# Mutating a nanobody against a Rothia NAD(P)H-binding protein

The site on this Rothia NAD(P)H-binding protein posed a mixed chemical problem. Aromatic and aliphatic side chains lay among aspartates, arginines and exposed backbone, so a nanobody (VHH) had to cover greasy surface without stranding polar groups. All structures and binding outcomes below were computed, and none was measured.

Target sequence, possibly a single domain: MNIVVVGASGYAGRHIVEQAHRRGHRVRAVVRDKARAESAGAWGAPSLTNMVDEWAVGDVTDRSWAAGVCEGADAVISALGVTRQKADPWDIDYRANLNFLESARAHNVTRFCYVNAHTC

Starting nanobody: QVKLQESGGGLVQPGGSLRLSCASSVPISSLLMMGWYRQAPGKQRELVAGIMISGNTAYADSVKGRFTISRDDAKNTVFLQMNSLTTEDTAVYYCNAVRILRGRPQDYWGQGTQVTVSS

Predicted starting complex, target first:
């Protein structure tokens, strides 16, 4: 499957990308900073180097950029959450998830899963 | 089949306050996100405030510092506290919820509640 992973450079997102890659899926990783994603993450989270088939690098709150991100995807997995409330804009989760819900609908993606450390 | 019922709208003077409520027919802990949108005559519907299942919130720039969204899981209700109201806040306010059901996002909307800010 072609899987879009939103929040791919976070703790949960890195493990989701690794598992999707190991299962033979094609991964489109959505990140703000590719170089940071290709470095090792906190708490033993893997570097995404050689695990990603396609990069979507940009601002997840930019609605016009996000609109095209889900093109050709079979599923979206959002691990986008605030890693620290004081480190990110307080409204990034809500607006970004709306953007990717819209992108998924616009491209007829029928599977959307949200992953949150508090609910998954 | 999520039903949303808004209440708390009405007429208020500039500088006044209102508290909107949105009661959900299902546990709000099962909803990905809930939010308040508003639509003034001749304008597009806009997001006012939202709250994620994670507890993270979002606000429109025009309401930051004046409006507060909150949730009470025991009452299955989301609130919008609106302070320091101006005539520019006059609109119909709609409650929205997004539920993921078997991987499919479903949107639900309330019928709306009128807020009028006038001298």

Numbering ran sequentially along each chain, not by an antibody scheme. Initially, the nanobody's CDR1 and CDR2 loops lay around target Tyr94 and Tyr114, while CDR3 met the strand bearing target Phe112. Each candidate carried mutations in the nanobody and was compared with its parent, the best design up to that point.

## Asparagine 56 to serine, proline 105 to tyrosine

It appeared that these mutations raised predicted affinity, and the candidate became the parent. In CDR2, Ser56 traded a hydrogen bond to target Asp93 for bonds to the backbone of target Trp90 and Tyr94. In CDR3, Tyr105 kept proline's contacts with target Leu101 and Phe112, extended over target Arg105, Val109 and Thr110, and hydrogen-bonded to the backbone there. A large ring with a polar tip plausibly suited this mixed surface, although either mutation could have supplied the gain.

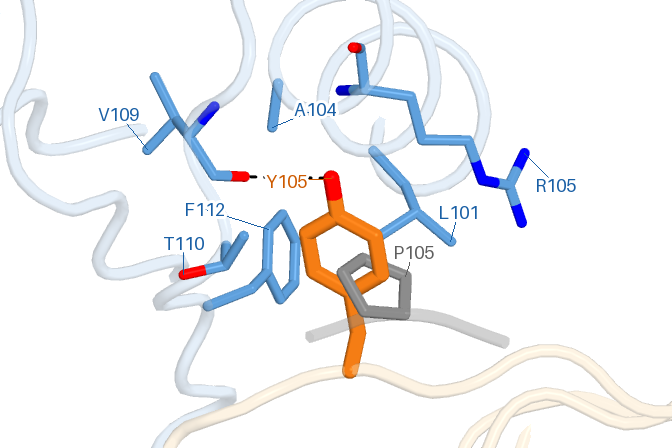
Proline 105 to tyrosine beside target Leu101, Arg105, Val109 and Phe112, with the old side chain gray, the new one orange and target residues blue. In every panel, a dashed line is a polar contact in that particular model; some don't hold up in repeat predictions, and the text doesn't count them.

## Alanine 58 to asparagine

Were this mutation adopted, the target was expected to be held about as tightly, so the parent stayed. Alanine in CDR2 had rested against target Asp91 and Tyr94. Asparagine still met the tyrosine and bonded to the aspartate's backbone, but backbone hydrogen bonds from nanobody Tyr59 and Tyr105 disappeared, perhaps cancelling the benefit.

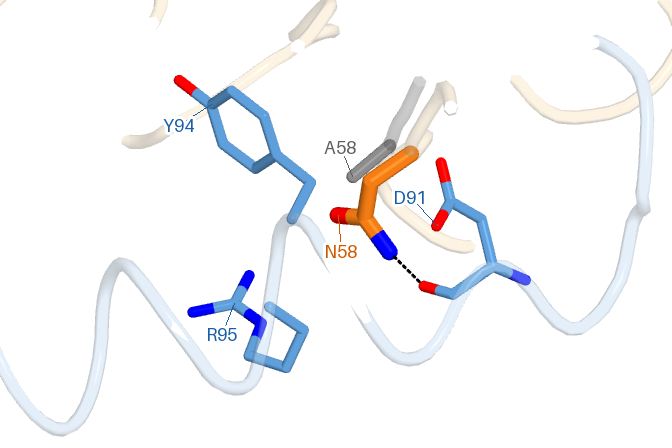
Alanine 58 to asparagine near target Asp91, Tyr94 and Arg95.

## Alanine 58 to leucine, valine 98 to arginine

In this candidate, predicted binding was far weaker than in the parent. No reliable complex emerged, so the new contacts were unknown. Leucine may have fitted poorly against target Asp91 and Tyr94, or arginine may have put a charge where CDR3 valine had touched hydrophobic target Leu101.

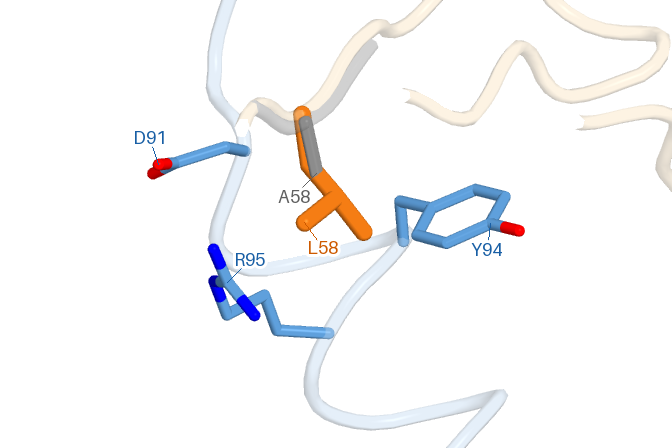
Alanine 58 to leucine, overlaid on the parent's pose, near target Asp91, Tyr94 and Arg95.

## Leucine 32 to phenylalanine

This single mutation improved computed binding and was carried forward. The CDR1 leucine had touched target Phe112 and Tyr114; phenylalanine kept both and also reached target Asn97. Its broad, flat ring probably filled the space beside the target's aromatics more completely.

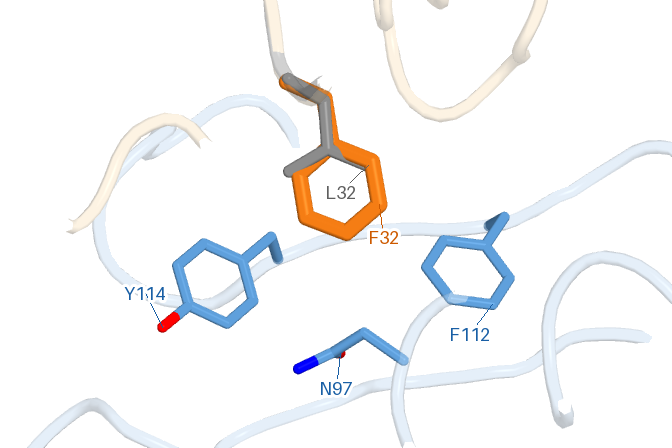
Leucine 32 to phenylalanine among target Asn97, Phe112 and Tyr114.

## Phenylalanine 32 to methionine, threonine 57 to aspartate

With these mutations, predicted binding weakened. Methionine retained the ring's partners and added target Leu101, but a flexible chain may have packed less firmly. In CDR2, Asp57 only grazed the target, as threonine had, yet brought negative charge near target Asp91. Nanobody Ser56 also lost its bond to target Tyr94.

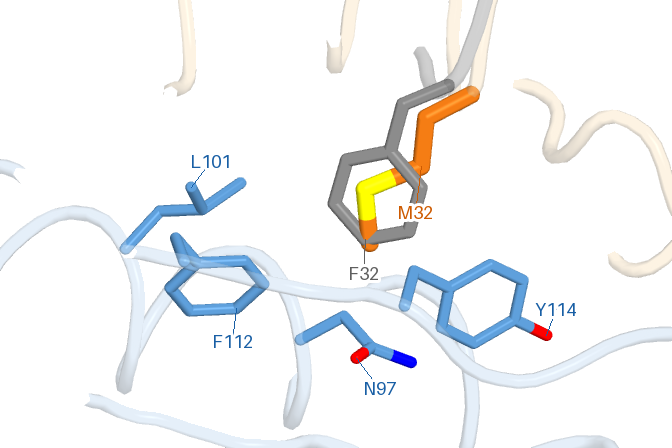
Phenylalanine 32 to methionine among target Asn97, Leu101, Phe112 and Tyr114.

## Arginine 104 to leucine, aspartate 107 to glycine

These CDR3 mutations appeared to leave modelled affinity much lower. Leu104 merely leaned on target Thr110, where arginine had hydrogen-bonded, and Gly107 gave up the salt bridge to target Arg105. Removing a positive charge near target Arg111 evidently did not compensate, nor did a new salt bridge from nanobody Lys64 to target Asp91.

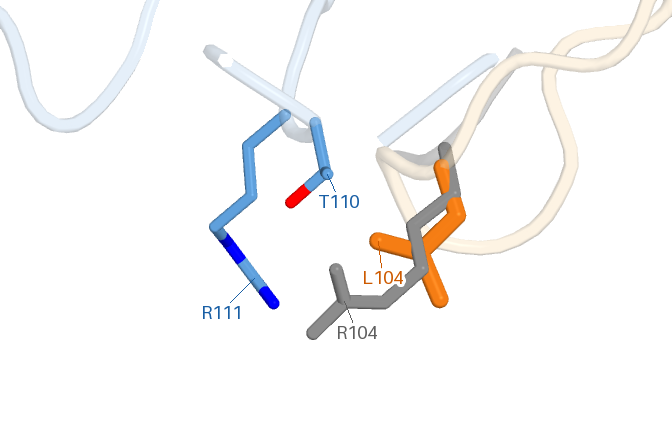
Arginine 104 to leucine beside target Thr110 and Arg111.

## Alanine 58 to valine, glycine 103 to aspartate

Had this pair been adopted, the predicted hold on the target would have been far weaker. Valine touched target Tyr94 and Arg95 instead of Asp91 and Tyr94. In CDR3, Asp103 kept the backbone bond to target Phe112, lost that to target Thr119 and formed a salt bridge with target Arg111. The contacts did not explain so large a decline; the loop may have needed glycine's flexibility.

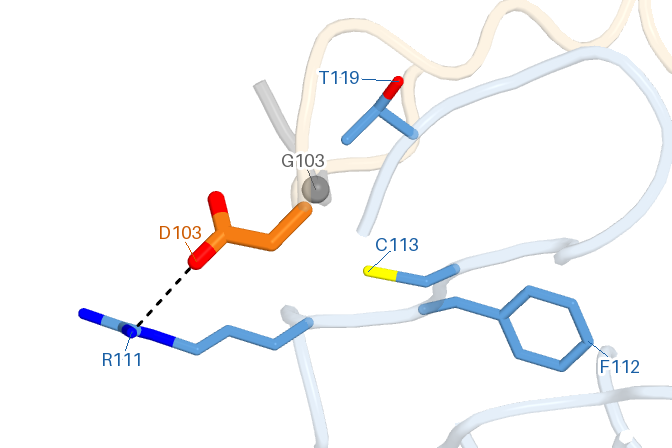
Glycine 103 to aspartate near target Arg111, Phe112 and Thr119.

## Glycine 50 to arginine, glycine 55 to glutamine

This candidate's computed association was much weaker than the parent's, and it could not be placed confidently on the target. The CDR2 glycines had only brushed target Tyr94 and Trp90, respectively. Long side chains may have crowded the interface or distorted the loop.

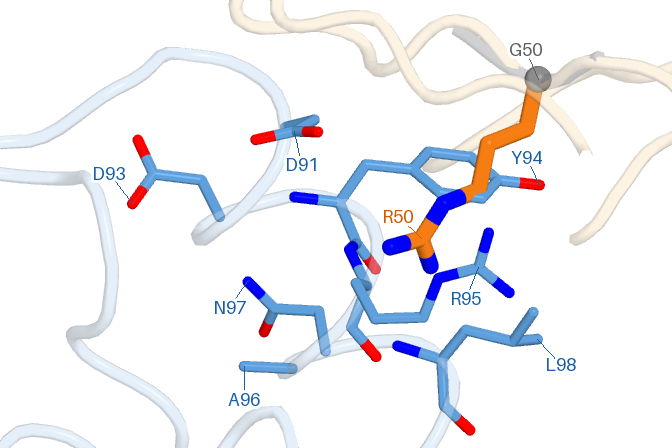
Glycine 50 to arginine, overlaid on the parent's pose, near target Tyr94, Asn97 and Leu98.

## Arginine 104 to histidine, tyrosine 105 to aspartate

The pair caused predicted binding to deteriorate sharply. His104 still hydrogen-bonded to target Thr110, through its backbone, and touched target Arg111. Asp105 formed a salt bridge with target Arg105, but surrendered tyrosine's backbone bonds and its packing on target Val109, Thr110 and Phe112. An ion pair was probably a poor exchange for that coverage, though histidine may have contributed.

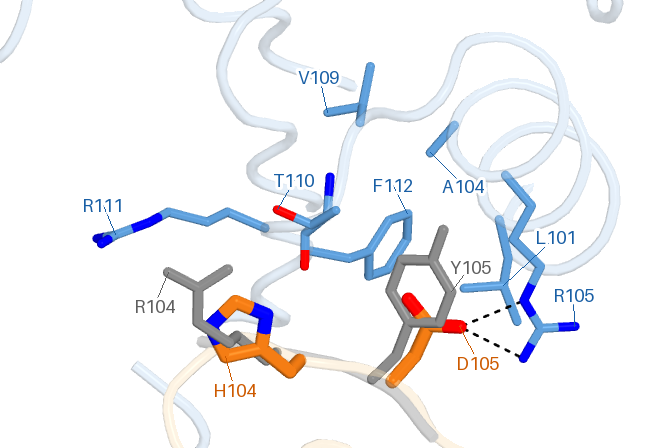
Tyrosine 105 to aspartate and arginine 104 to histidine beside target Arg105, Thr110, Arg111 and Phe112.

## Serine 54 to arginine, threonine 57 to asparagine

With these CDR2 mutations, modelled binding fell steeply. Both positions made only glancing contact before and after, Arg54 with target Tyr114 and Asn116, and Asn57 with target Asp91. The damage seemed indirect: nanobody Ile53 left target Tyr114, and nanobody Ser56 lost its bond to target Tyr94.

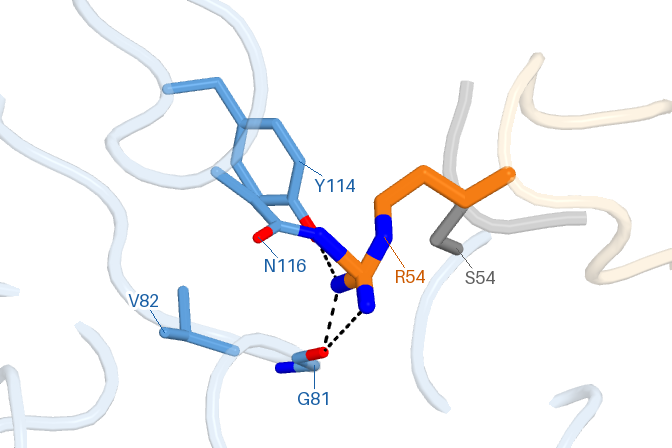
Serine 54 to arginine near target Gly81, Tyr114 and Asn116.

## Serine 54 to asparagine, tyrosine 59 to aspartate

It appeared that this CDR2 pair increased predicted affinity, making it the new parent. Where serine had skimmed the surface, Asn54 hydrogen-bonded to target Asp93 and the backbone of target Gly81. Asp59 made a backbone bond to target Arg95, which tyrosine had scarcely touched, and nanobody Ser56 settled against target Asp93 and Tyr94. The amide's reach and the acid's charge near an arginine were both plausible advantages, but were not tested separately.

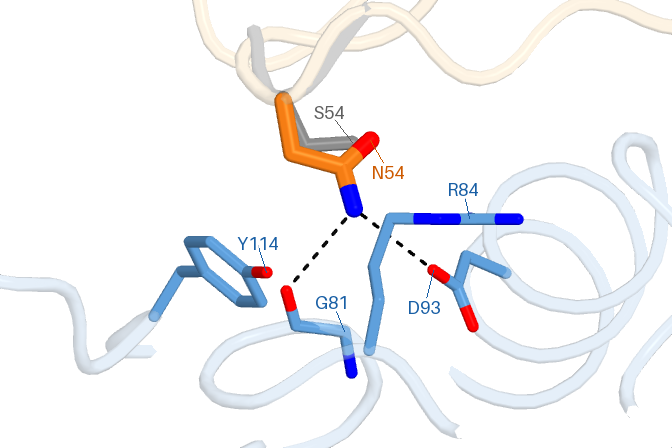
Serine 54 to asparagine near target Gly81, Asp93 and Tyr114.

## Methionine 34 to isoleucine, asparagine 54 to tryptophan

If these mutations were kept, the target was predicted to be held far more loosely. Position 34 in CDR1 remained marginal to target Tyr94. Trp54 still bonded to target Asp93 and packed against target Gly81 and Tyr114, but lost the bond to the glycine's backbone. Despite new contacts elsewhere, nanobody Met52 left target Tyr114 and Ser56 lost its bond to target Trp90, suggesting that bulk had displaced the loop.

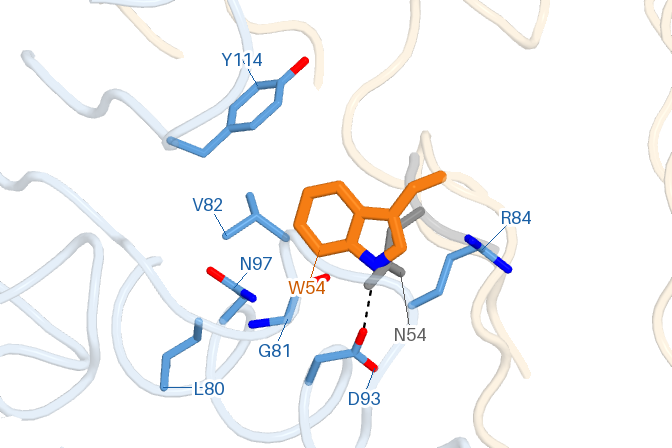
Asparagine 54 to tryptophan among target Gly81, Asp93 and Tyr114.

## Isoleucine 51 to leucine

In this candidate, computed binding was about as strong as in the parent, which was retained. Either isomer at this CDR2 position hardly reached target Tyr94, and added contact between nanobody Ala58 and target Asp91 made no evident difference.

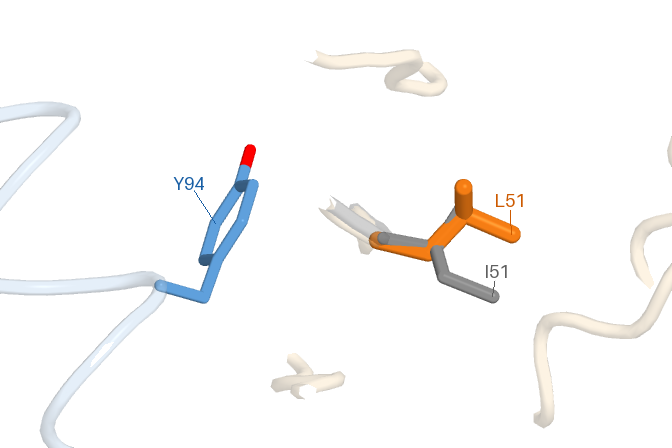
Isoleucine 51 to leucine near target Tyr94.

## Aspartate 107 to leucine

Predicted binding held steady under this mutation, which was not kept. Leucine replaced the salt bridge to target Arg105 with packing against the same residue, so the ion pair appeared replaceable. This cast more suspicion on the earlier arginine 104 to leucine, although its partner, Gly107, had offered no such packing.

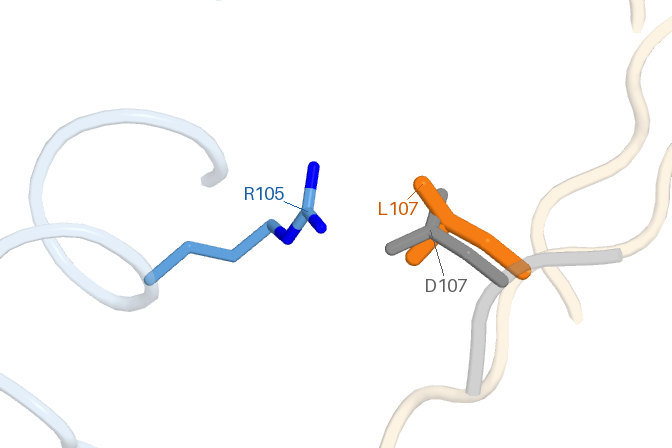
Aspartate 107 to leucine beside target Arg105.

## Phenylalanine 32 to tyrosine, threonine 57 to methionine

With this pair, modelled binding was essentially unchanged, as was the parent. Tyrosine preserved ring contacts with target Phe112 and Tyr114 and hydrogen-bonded to target Asn97. Met57 stayed on the fringe of target Trp90, Asp91 and Tyr94. The aromatic ring seemed to matter more than the added hydroxyl.

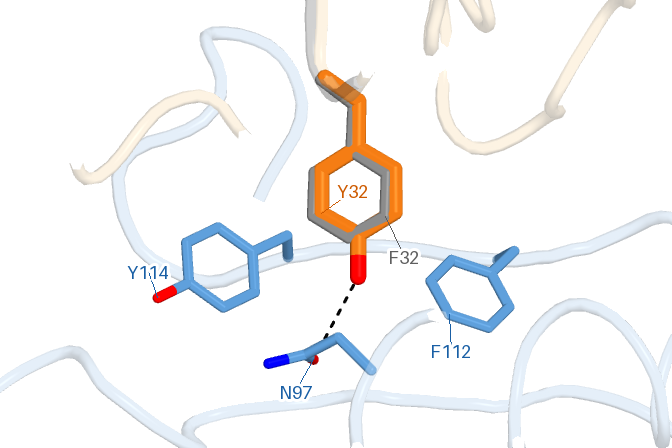
Phenylalanine 32 to tyrosine among target Asn97, Phe112 and Tyr114.

## Phenylalanine 32 to leucine, aspartate 59 to asparagine

These mutations appeared to lower predicted affinity. Leucine kept target Phe112 and Tyr114 but fell short of target Asn97. Asn59 preserved the backbone bond to target Arg95, making the lost ring the likelier cause, though the lost charge could not be excluded.

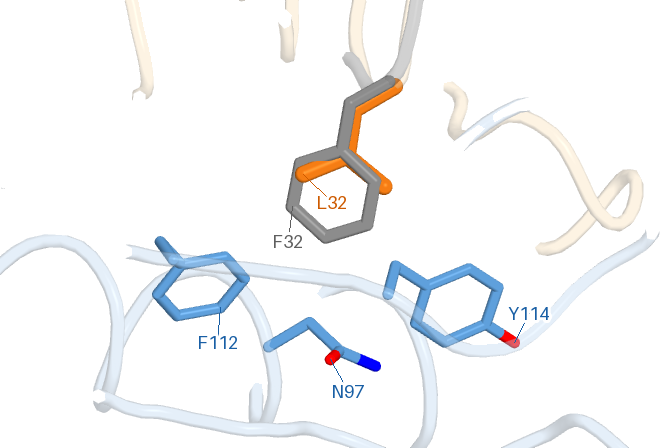
Phenylalanine 32 to leucine near target Asn97, Phe112 and Tyr114.

## Aspartate 59 to tyrosine, arginine 104 to proline

Adopting this pair was expected to loosen the hold on the target greatly. Tyr59 lost the backbone bond to target Arg95. Pro104 touched target Thr110 without arginine's hydrogen bond, and nanobody Gly103 lost its backbone pairing with target Phe112. Proline's rigidity may have pulled CDR3 off the target strand.

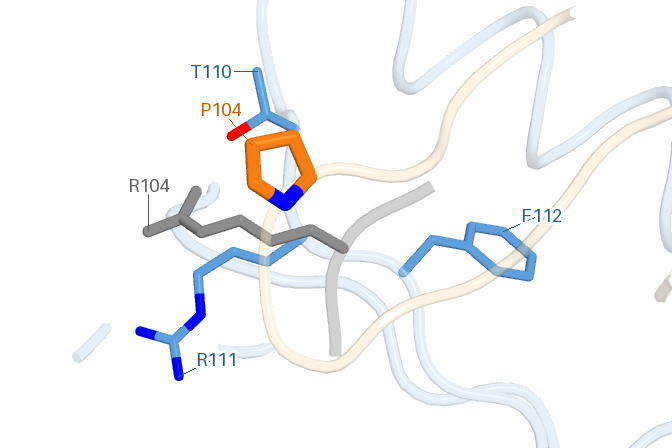
Arginine 104 to proline beside target Thr110, Arg111 and Phe112.

## Phenylalanine 32 to leucine

With this mutation alone, computed binding was far weaker than in the parent. Leucine retained only target Tyr114, losing target Asn97 and Phe112, and nanobody Ser56 lost its bond to target Trp90. This supported a need for the ring, although it was unclear why the decline had been milder alongside Asn59.

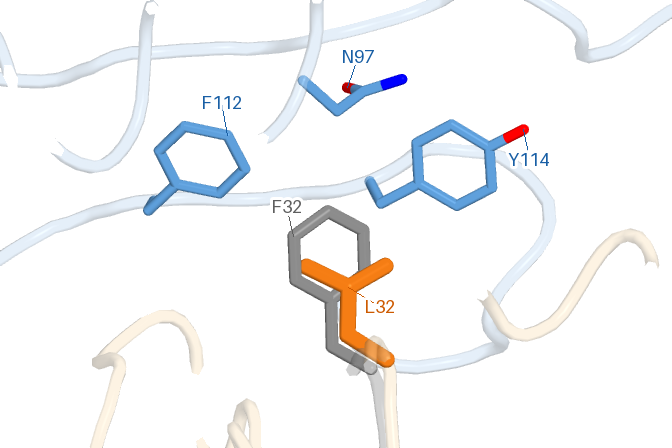
Phenylalanine 32 to leucine, as a single mutation, near target Asn97, Phe112 and Tyr114.

## Phenylalanine 32 to leucine, serine 56 to asparagine

Together these mutations made predicted binding deteriorate severely. Leu32 again touched only target Tyr114. Asn56 exchanged serine's bonds to the target backbone for one to target Asp93, which nanobody Asn54 ceased to bond, hinting at competition. Since Leu32 alone had caused a large decline, the share due to Asn56 was uncertain.

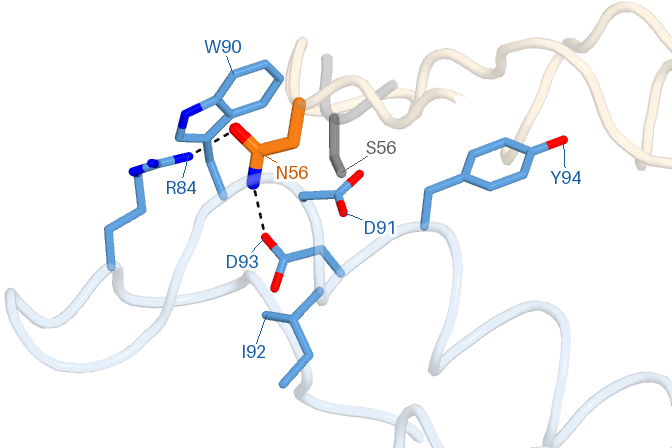
Serine 56 to asparagine near target Trp90, Asp93 and Tyr94.

## The resulting design and the target's preferences

The best design was the candidate that introduced Asn54 and Asp59, having inherited Phe32, Ser56 and Tyr105. Its interface was modelled confidently, and its predicted binding was far stronger than that of the starting nanobody.

Final sequence: QVKLQESGGGLVQPGGSLRLSCASSVPISSLFMMGWYRQAPGKQRELVAGIMINGSTADADSVKGRFTISRDDAKNTVFLQMNSLTTEDTAVYYCNAVRILRGRYQDYWGQGTQVTVSS

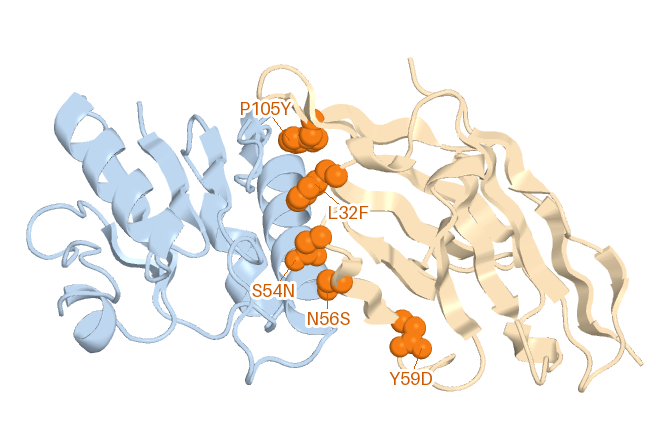
The final complex, with the target pale blue, the nanobody pale orange and side chains that differ from the start as orange spheres.

The predictions most clearly favored an aromatic ring at nanobody position 32, against target Asn97, Phe112 and Tyr114. On evidence from paired mutations, they also favored tyrosine at 105 to cover the patch around target Leu101, and compact polar residues in CDR2: Asn54 for target Gly81 and Asp93, Ser56 for the target backbone, and Asp59 beside target Arg95. Nanobody Met33 and Met52 supplied hydrophobic packing around target Tyr94 throughout the lineage, while Gly103 and Arg104 hydrogen-bonded to target Phe112 and Thr110. Positions 51 and 107 tolerated leucine.

The predictions disfavored leucine at 32 and, less certainly because the mutations came in pairs, bulky residues at 54, branched hydrophobic residues at 58, and replacement of Arg104 or the glycines at 50, 55 and 103. New salt bridges did not rescue any candidate. The site appeared to reward close aromatic packing and hydrogen bonds to its exposed backbone.